The binder covers a patch of a CesT family type III secretion system chaperone from Mailhella, made up of a β-strand, neighboring loops and part of a helix. This surface offers backbone hydrogen-bonding groups and hydrophobic side chains, with charged residues alongside. Nothing here is tested at the bench: all structures and changes in binding come from computation.

Target sequence: MLEHEIEAFGRRIGLESLSFSPEGLVRLDIANIGSFYLEKAEDNGRGEILAYLSAPLPEHDTAAVRRLLALCDYRRGLPMPLAAGFFSGRGMLLTRMEEEKVTAASLENALRFLADLMHGA

Starting nanobody: QVQLVESGGGLVQAGDSLRLSCAASGRTFLIAVTAWFRQAPGKEREFVAAIKWDDGSTYYADSVRGRFTISKDNAKNTVNLRMNSLKSEDTAIYYCAAARIYNSEGGYRVSFYDYWGQGTQVTVSS

Folding the sequences together gives this model.
């Protein structure tokens, strides 16, 4: 069940009793990585989990902003769906998963995937 | 590795004020949140206050709200707890703790925190 997998994901990263808020959101502020979110959503009546990472990205660092936004141009070469954005000095990367296929491992993989893209070359 | 060292404890009288400090050293870039916990004799360790390192947001247990103030000195990687209007019920060992990940749903729990100091005794006499 989704709630069990969220709790198991939490234990994998050192948190006990991780659960969605009443609004269907998990927010983790992770030192040196950024703010990682899990959000319950629907796509055509099917349950979906949005996973996204937000981190500071100064507007004056135009190369970093261009690199972030260019990640969407390579979406068919990526192992997971990806959307990228930039707003008010923060970069954002988002992926999505079918709720019924979510596991603690897939959540950890999503975090690693987004973190590597946000902070990698 | 993060190392935390508390200071500022002591014996005071009810109604007095006291300031605790928690100095962080080592890999301090791994700290997302610093909190104070306290443990009175015969009781479980309980949450007192927390401060996020990224934006300075603060959180307080109901028992100390309005009397205690948590703050951070960014230049020294030091988190302070100013305790006003002290009561005998505030007598405890005060511990500084830090975590790599902050989550508001779990941030009041002892098991949430990765790094701990040795504690400093605060005794409030009537």

Residues are numbered sequentially along each chain, without an antibody numbering scheme. At the start, the binder's CDR3 runs along target residues R27 to A31, while CDR1 meets target A31 and N32, and CDR2 faces target R27 and D29. Each mutant is made from the best design so far, called the parent sequence.

## Mutant 1: F29M and Y102D

Binder F29, in CDR1, rests against target N32. Binder Y102, in CDR3, lies against target D29 and shares a backbone hydrogen bond with it. Computation gives the pair of edits much weaker binding. No reliable complex emerges. An aspartate beside target D29 may be repelled, but the two edits cannot be separated.

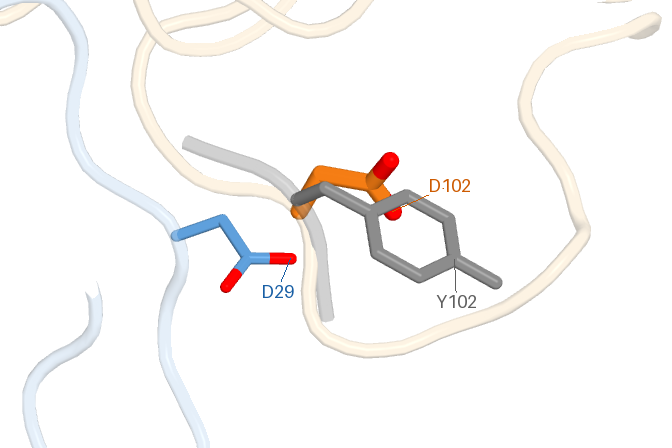
Y102D beside target D29, with the old side chain gray, the new one orange and target residues blue. Here and below, any dashes link polar atoms that lie close in one sampled model; some don't hold up in repeat predictions, and the text doesn't count them.

## Mutant 2: Y102F and S104P

Binder Y102 again loses its place beside target D29, while S104, further along CDR3, has no consistent partner. This mutant shows much better predicted binding and becomes the parent sequence.

F102 keeps the backbone bond, and P104 settles against target R27. Binder E105 now reaches target S21, and binder F112 reaches target E16. Proline may stiffen the loop in a suitable shape, although neither edit can be credited alone.

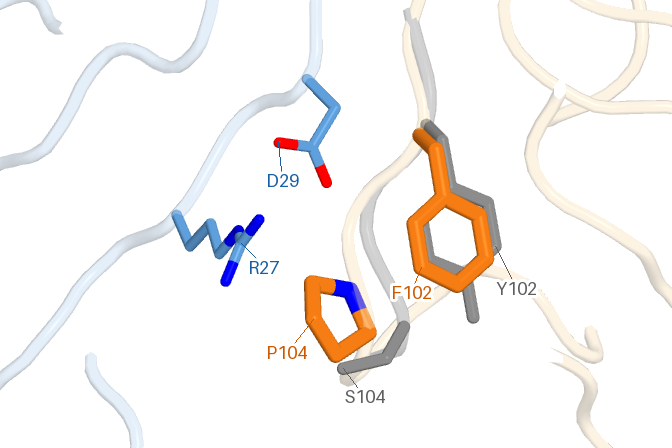
Y102F and S104P with target R27 and D29.

## Mutant 3: F102I and N103Y

Binder F102 pairs with the backbone of target D29. Its neighbor N103 hydrogen-bonds to the backbone of target R27 and touches target L28. Binding probably deteriorates sharply, and the binder cannot be placed with confidence. Tyrosine may be too bulky to reproduce the asparagine's bond, or branched isoleucine may disturb the loop.

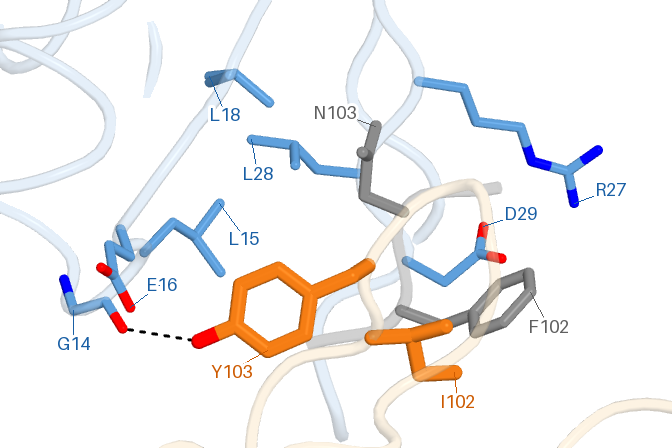
F102I and N103Y near target L15, L18, R27, L28 and D29.

## Mutant 4: L30F and F112M

Binder L30, in CDR1, only grazes target A31, whereas F112, in CDR3, leans on target L15 and E16. With both edits, modelled binding appears essentially unaffected, so the parent sequence stays. F30 brushes target A31 and N32, and M112 brushes target L15. Both positions may be peripheral, or their effects may cancel.

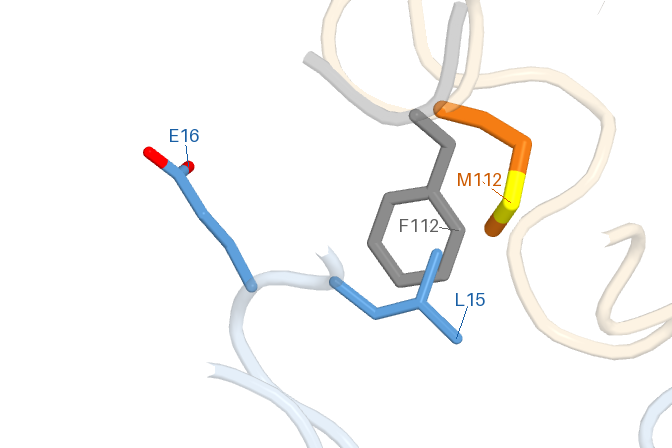
F112M with target L15 and E16.

## Mutant 5: I31P

Binder I31, in CDR1, makes only glancing contact with target A31. Relative to the parent sequence, I31P lowers predicted affinity and is dropped. P31 touches the same residue just as lightly, while binder F112 loses target E16. Proline may distort CDR1, but the contacts give no clear explanation.

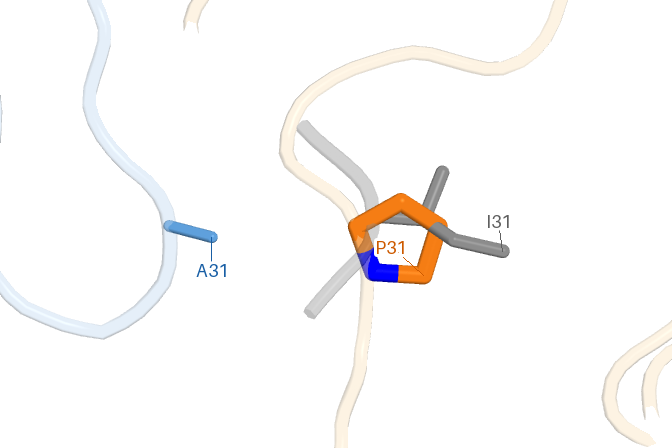
I31P beside target A31.

## Mutant 6: F112H

Binder F112 lies against target L15 and E16. When histidine replaces it, binding should strengthen, and the edit joins the parent sequence. H112 keeps the contact with target L15 but not with E16. A smaller, more polar ring may suit a spot beside an acidic residue, though no new contact accounts for the gain.

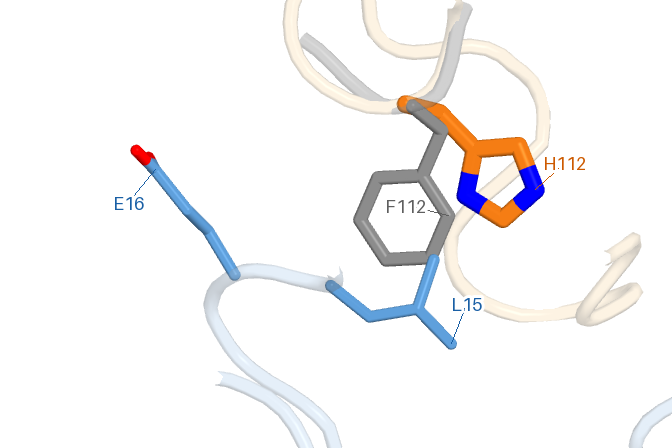
F112H with target L15 and E16.

## Mutant 7: I101L and S111R

In CDR3, binder I101 nestles among target I13, L15, L28 and I30, and S111 skims target E16. Computed binding is weaker, and neither edit is kept.

L101 trades target I13 for G14. Salt bridges form between binder R111 and target E16, and between binder D54 and target R90. However, binder N103 loses its hold on target R27 and L28, and binder F29 loses a backbone hydrogen bond to target N32. The binder seems to shift, giving up more than the charge pairs return.

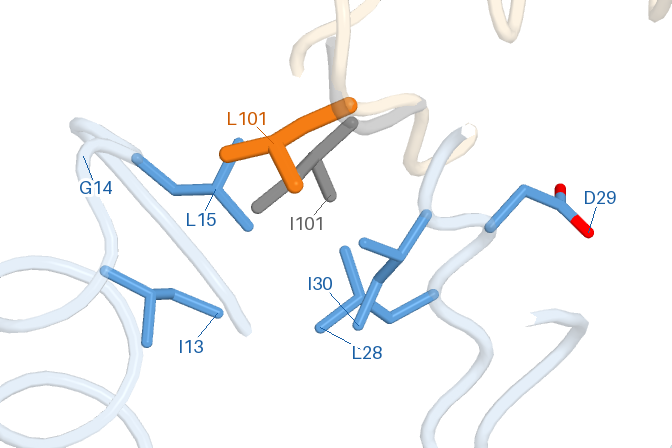
I101L among target I13, G14, L15, L28 and I30.

## Mutant 8: F102R

Binder F102 meets target D29 through its backbone. The arginine mutant shows far poorer predicted binding and is set aside.

R102 keeps the backbone bond and adds a salt bridge to target D29. Yet binder N103 loses its bond to target R27 and a contact with target L18, and binder H112 leaves target L15. The aromatic ring may support a loop shape that flexible arginine does not.

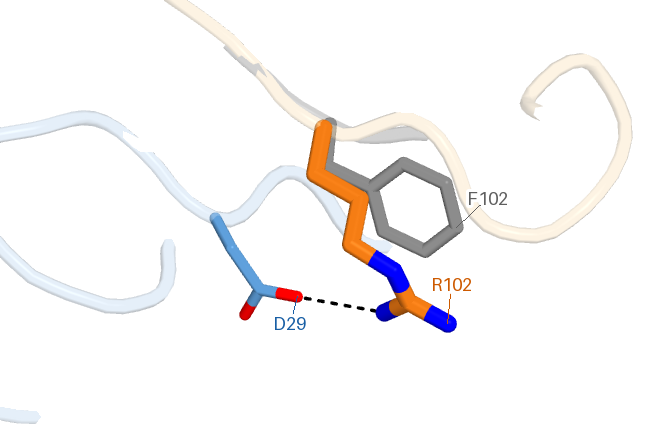
F102R beside target D29.

## Mutant 9: E105I

Binder E105, in CDR3, touches target S21. With isoleucine here, binding probably deteriorates, so glutamate remains. I105 still touches target S21, while binder H112 slips off target L15. A hydrophobic side chain may be poorly suited to this polar neighbor, but the contacts leave the cause open.

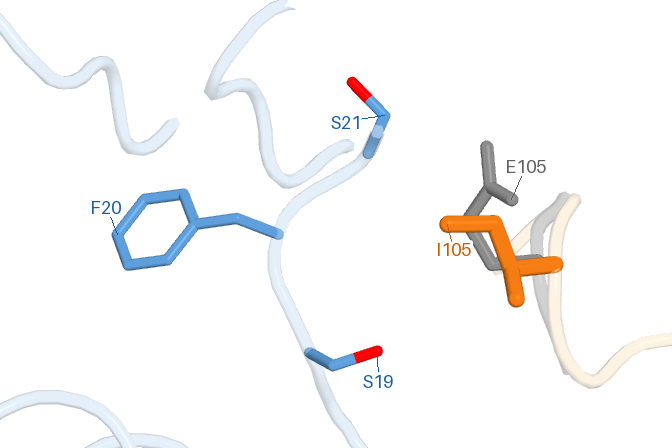
E105I near target S19, F20 and S21.

## Mutant 10: F29L and I101F

Binder F29 touches and hydrogen-bonds to target N32, and I101 fills the hydrophobic patch of target I13, L15, L28 and I30. In the presence of both edits, predicted binding appears greatly diminished. No dependable binding arrangement is found. Phenylalanine may overfill the patch, though the loss of the CDR1 ring could also contribute.

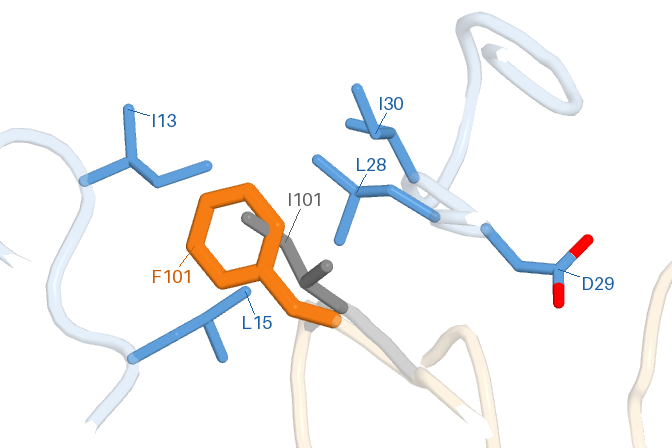
I101F among target I13, L15, L28 and I30.

## Mutant 11: T58P and I101T

Binder T58, in CDR2, has no lasting contact with the target, while I101 occupies the hydrophobic patch. Against the parent sequence, these edits sharply lower computed affinity, and the binder's position becomes uncertain. Threonine would bring a hydroxyl group into nonpolar surroundings, and proline could disrupt the binder's own strand. Either may be responsible.

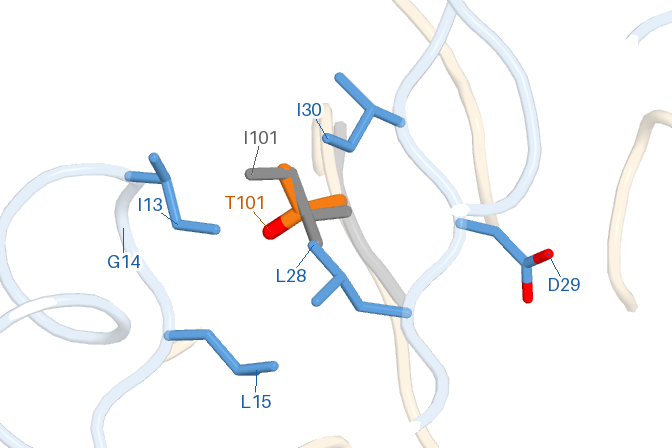
I101T among target I13, L15, L28 and I30.

## Mutant 12: A32Y and S111K

Binder A32, in CDR1, sits against target A31, and S111 lightly touches target E16. With these edits, binding is expected to weaken greatly. No convincing complex forms. Tyrosine may not fit where a methyl group meets the target, although the lysine is not tested separately.

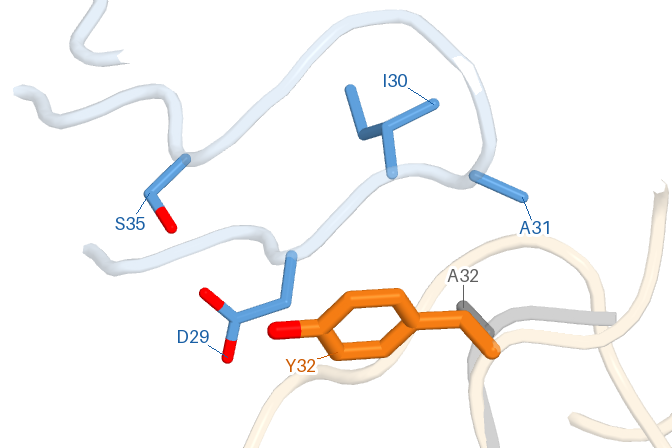
A32Y near target D29, I30, A31 and S35.

## Mutant 13: K52P

Binder K52, in CDR2, forms a salt bridge with target D29 but also lies near the like-charged target R27. Computed binding for K52P is about the same, and the edit is not adopted.

P52 makes only faint contact with either residue. Binder A32 gains target D29 and I30, and binder D54 hydrogen-bonds to target S35, while binder I101 and H112 lose target L28 and L15, respectively. Removing both an attraction and a repulsion may leave the balance little changed.

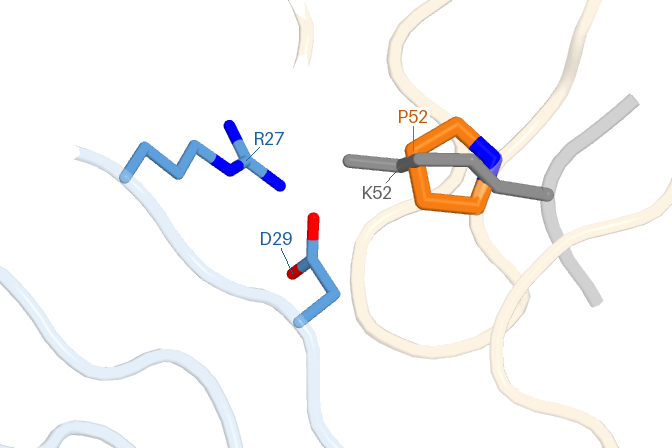
K52P with target R27 and D29.

## Mutant 14: R100S and G106N

In CDR3, binder R100 shares a backbone hydrogen bond with target A31, and G106 has no regular partner. The mutant shows roughly unchanged predicted binding, so the parent sequence stands. S100 preserves the bond, N106 grazes target S17 and L18, and binder H112 loses target L15. Position 100 probably contributes mainly through its backbone.

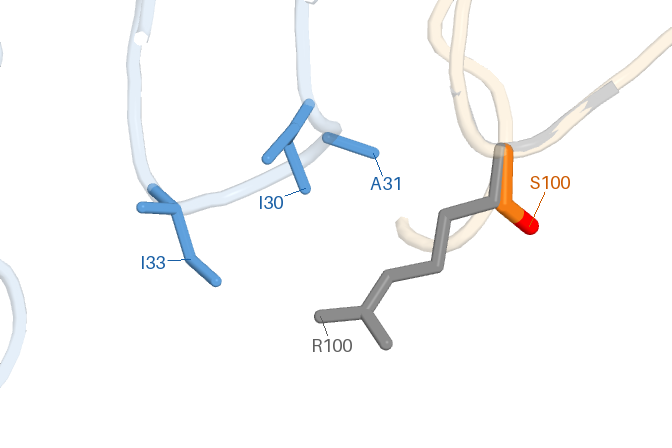
R100S near target I30, A31 and I33.

## Mutant 15: F102N

Binder F102 is hydrogen-bonded to the backbone of target D29. With asparagine in its place, binding probably deteriorates severely, and the edit is discarded.

N102 retains that bond, adds another and presses against target D29. Meanwhile, binder F29 lets go of target N32, and binder N103 loses target L18. As with arginine, a local polar gain accompanies losses elsewhere, again suggesting that the ring helps organize the interface.

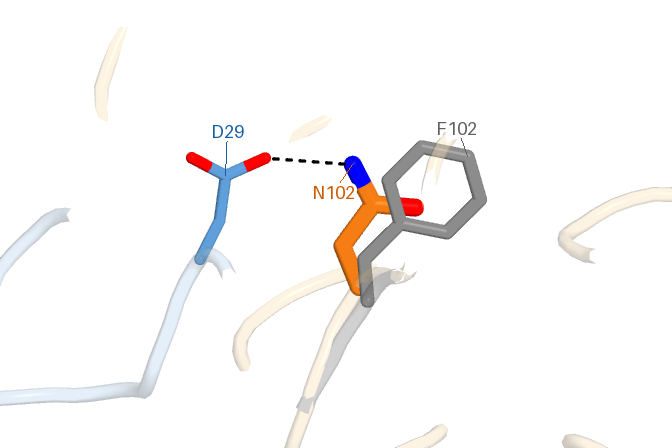
F102N beside target D29.

## What the target wants

The best design carries Y102F, S104P and F112H. Its interface is modelled with confidence, and its predicted binding is far better than at the start.

Final nanobody: QVQLVESGGGLVQAGDSLRLSCAASGRTFLIAVTAWFRQAPGKEREFVAAIKWDDGSTYYADSVRGRFTISKDNAKNTVNLRMNSLKSEDTAIYYCAAARIFNPEGGYRVSHYDYWGQGTQVTVSS

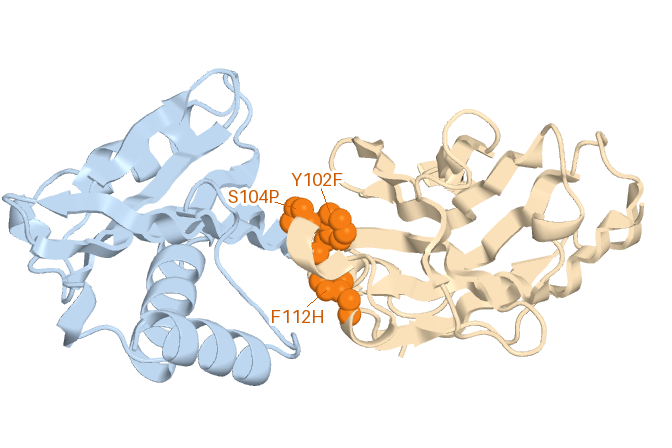
The final complex, with the target pale blue, the binder pale orange and side chains that differ from the start as orange spheres.

The predictions favor a CDR3 that follows the target strand, with binder positions 100 and 102 bonding through their backbones to target A31 and D29, and binder N103 bonding to target R27. They favor isoleucine at binder position 101 for the hydrophobic patch, an aromatic ring at 102 together with proline at 104, glutamate at 105 and histidine at 112. In CDR1, they support keeping F29 and the small A32 against target N32 and A31. The evidence for binder positions 29, 32, 101 and 103 comes only from paired edits.

Binder positions 30, 52, 100 and 106 appear more tolerant. The predictions argue against proline at 31, isoleucine at 105, and arginine or asparagine at 102. More generally, they disfavor adding a salt bridge or hydrogen bond at the cost of the surrounding fit.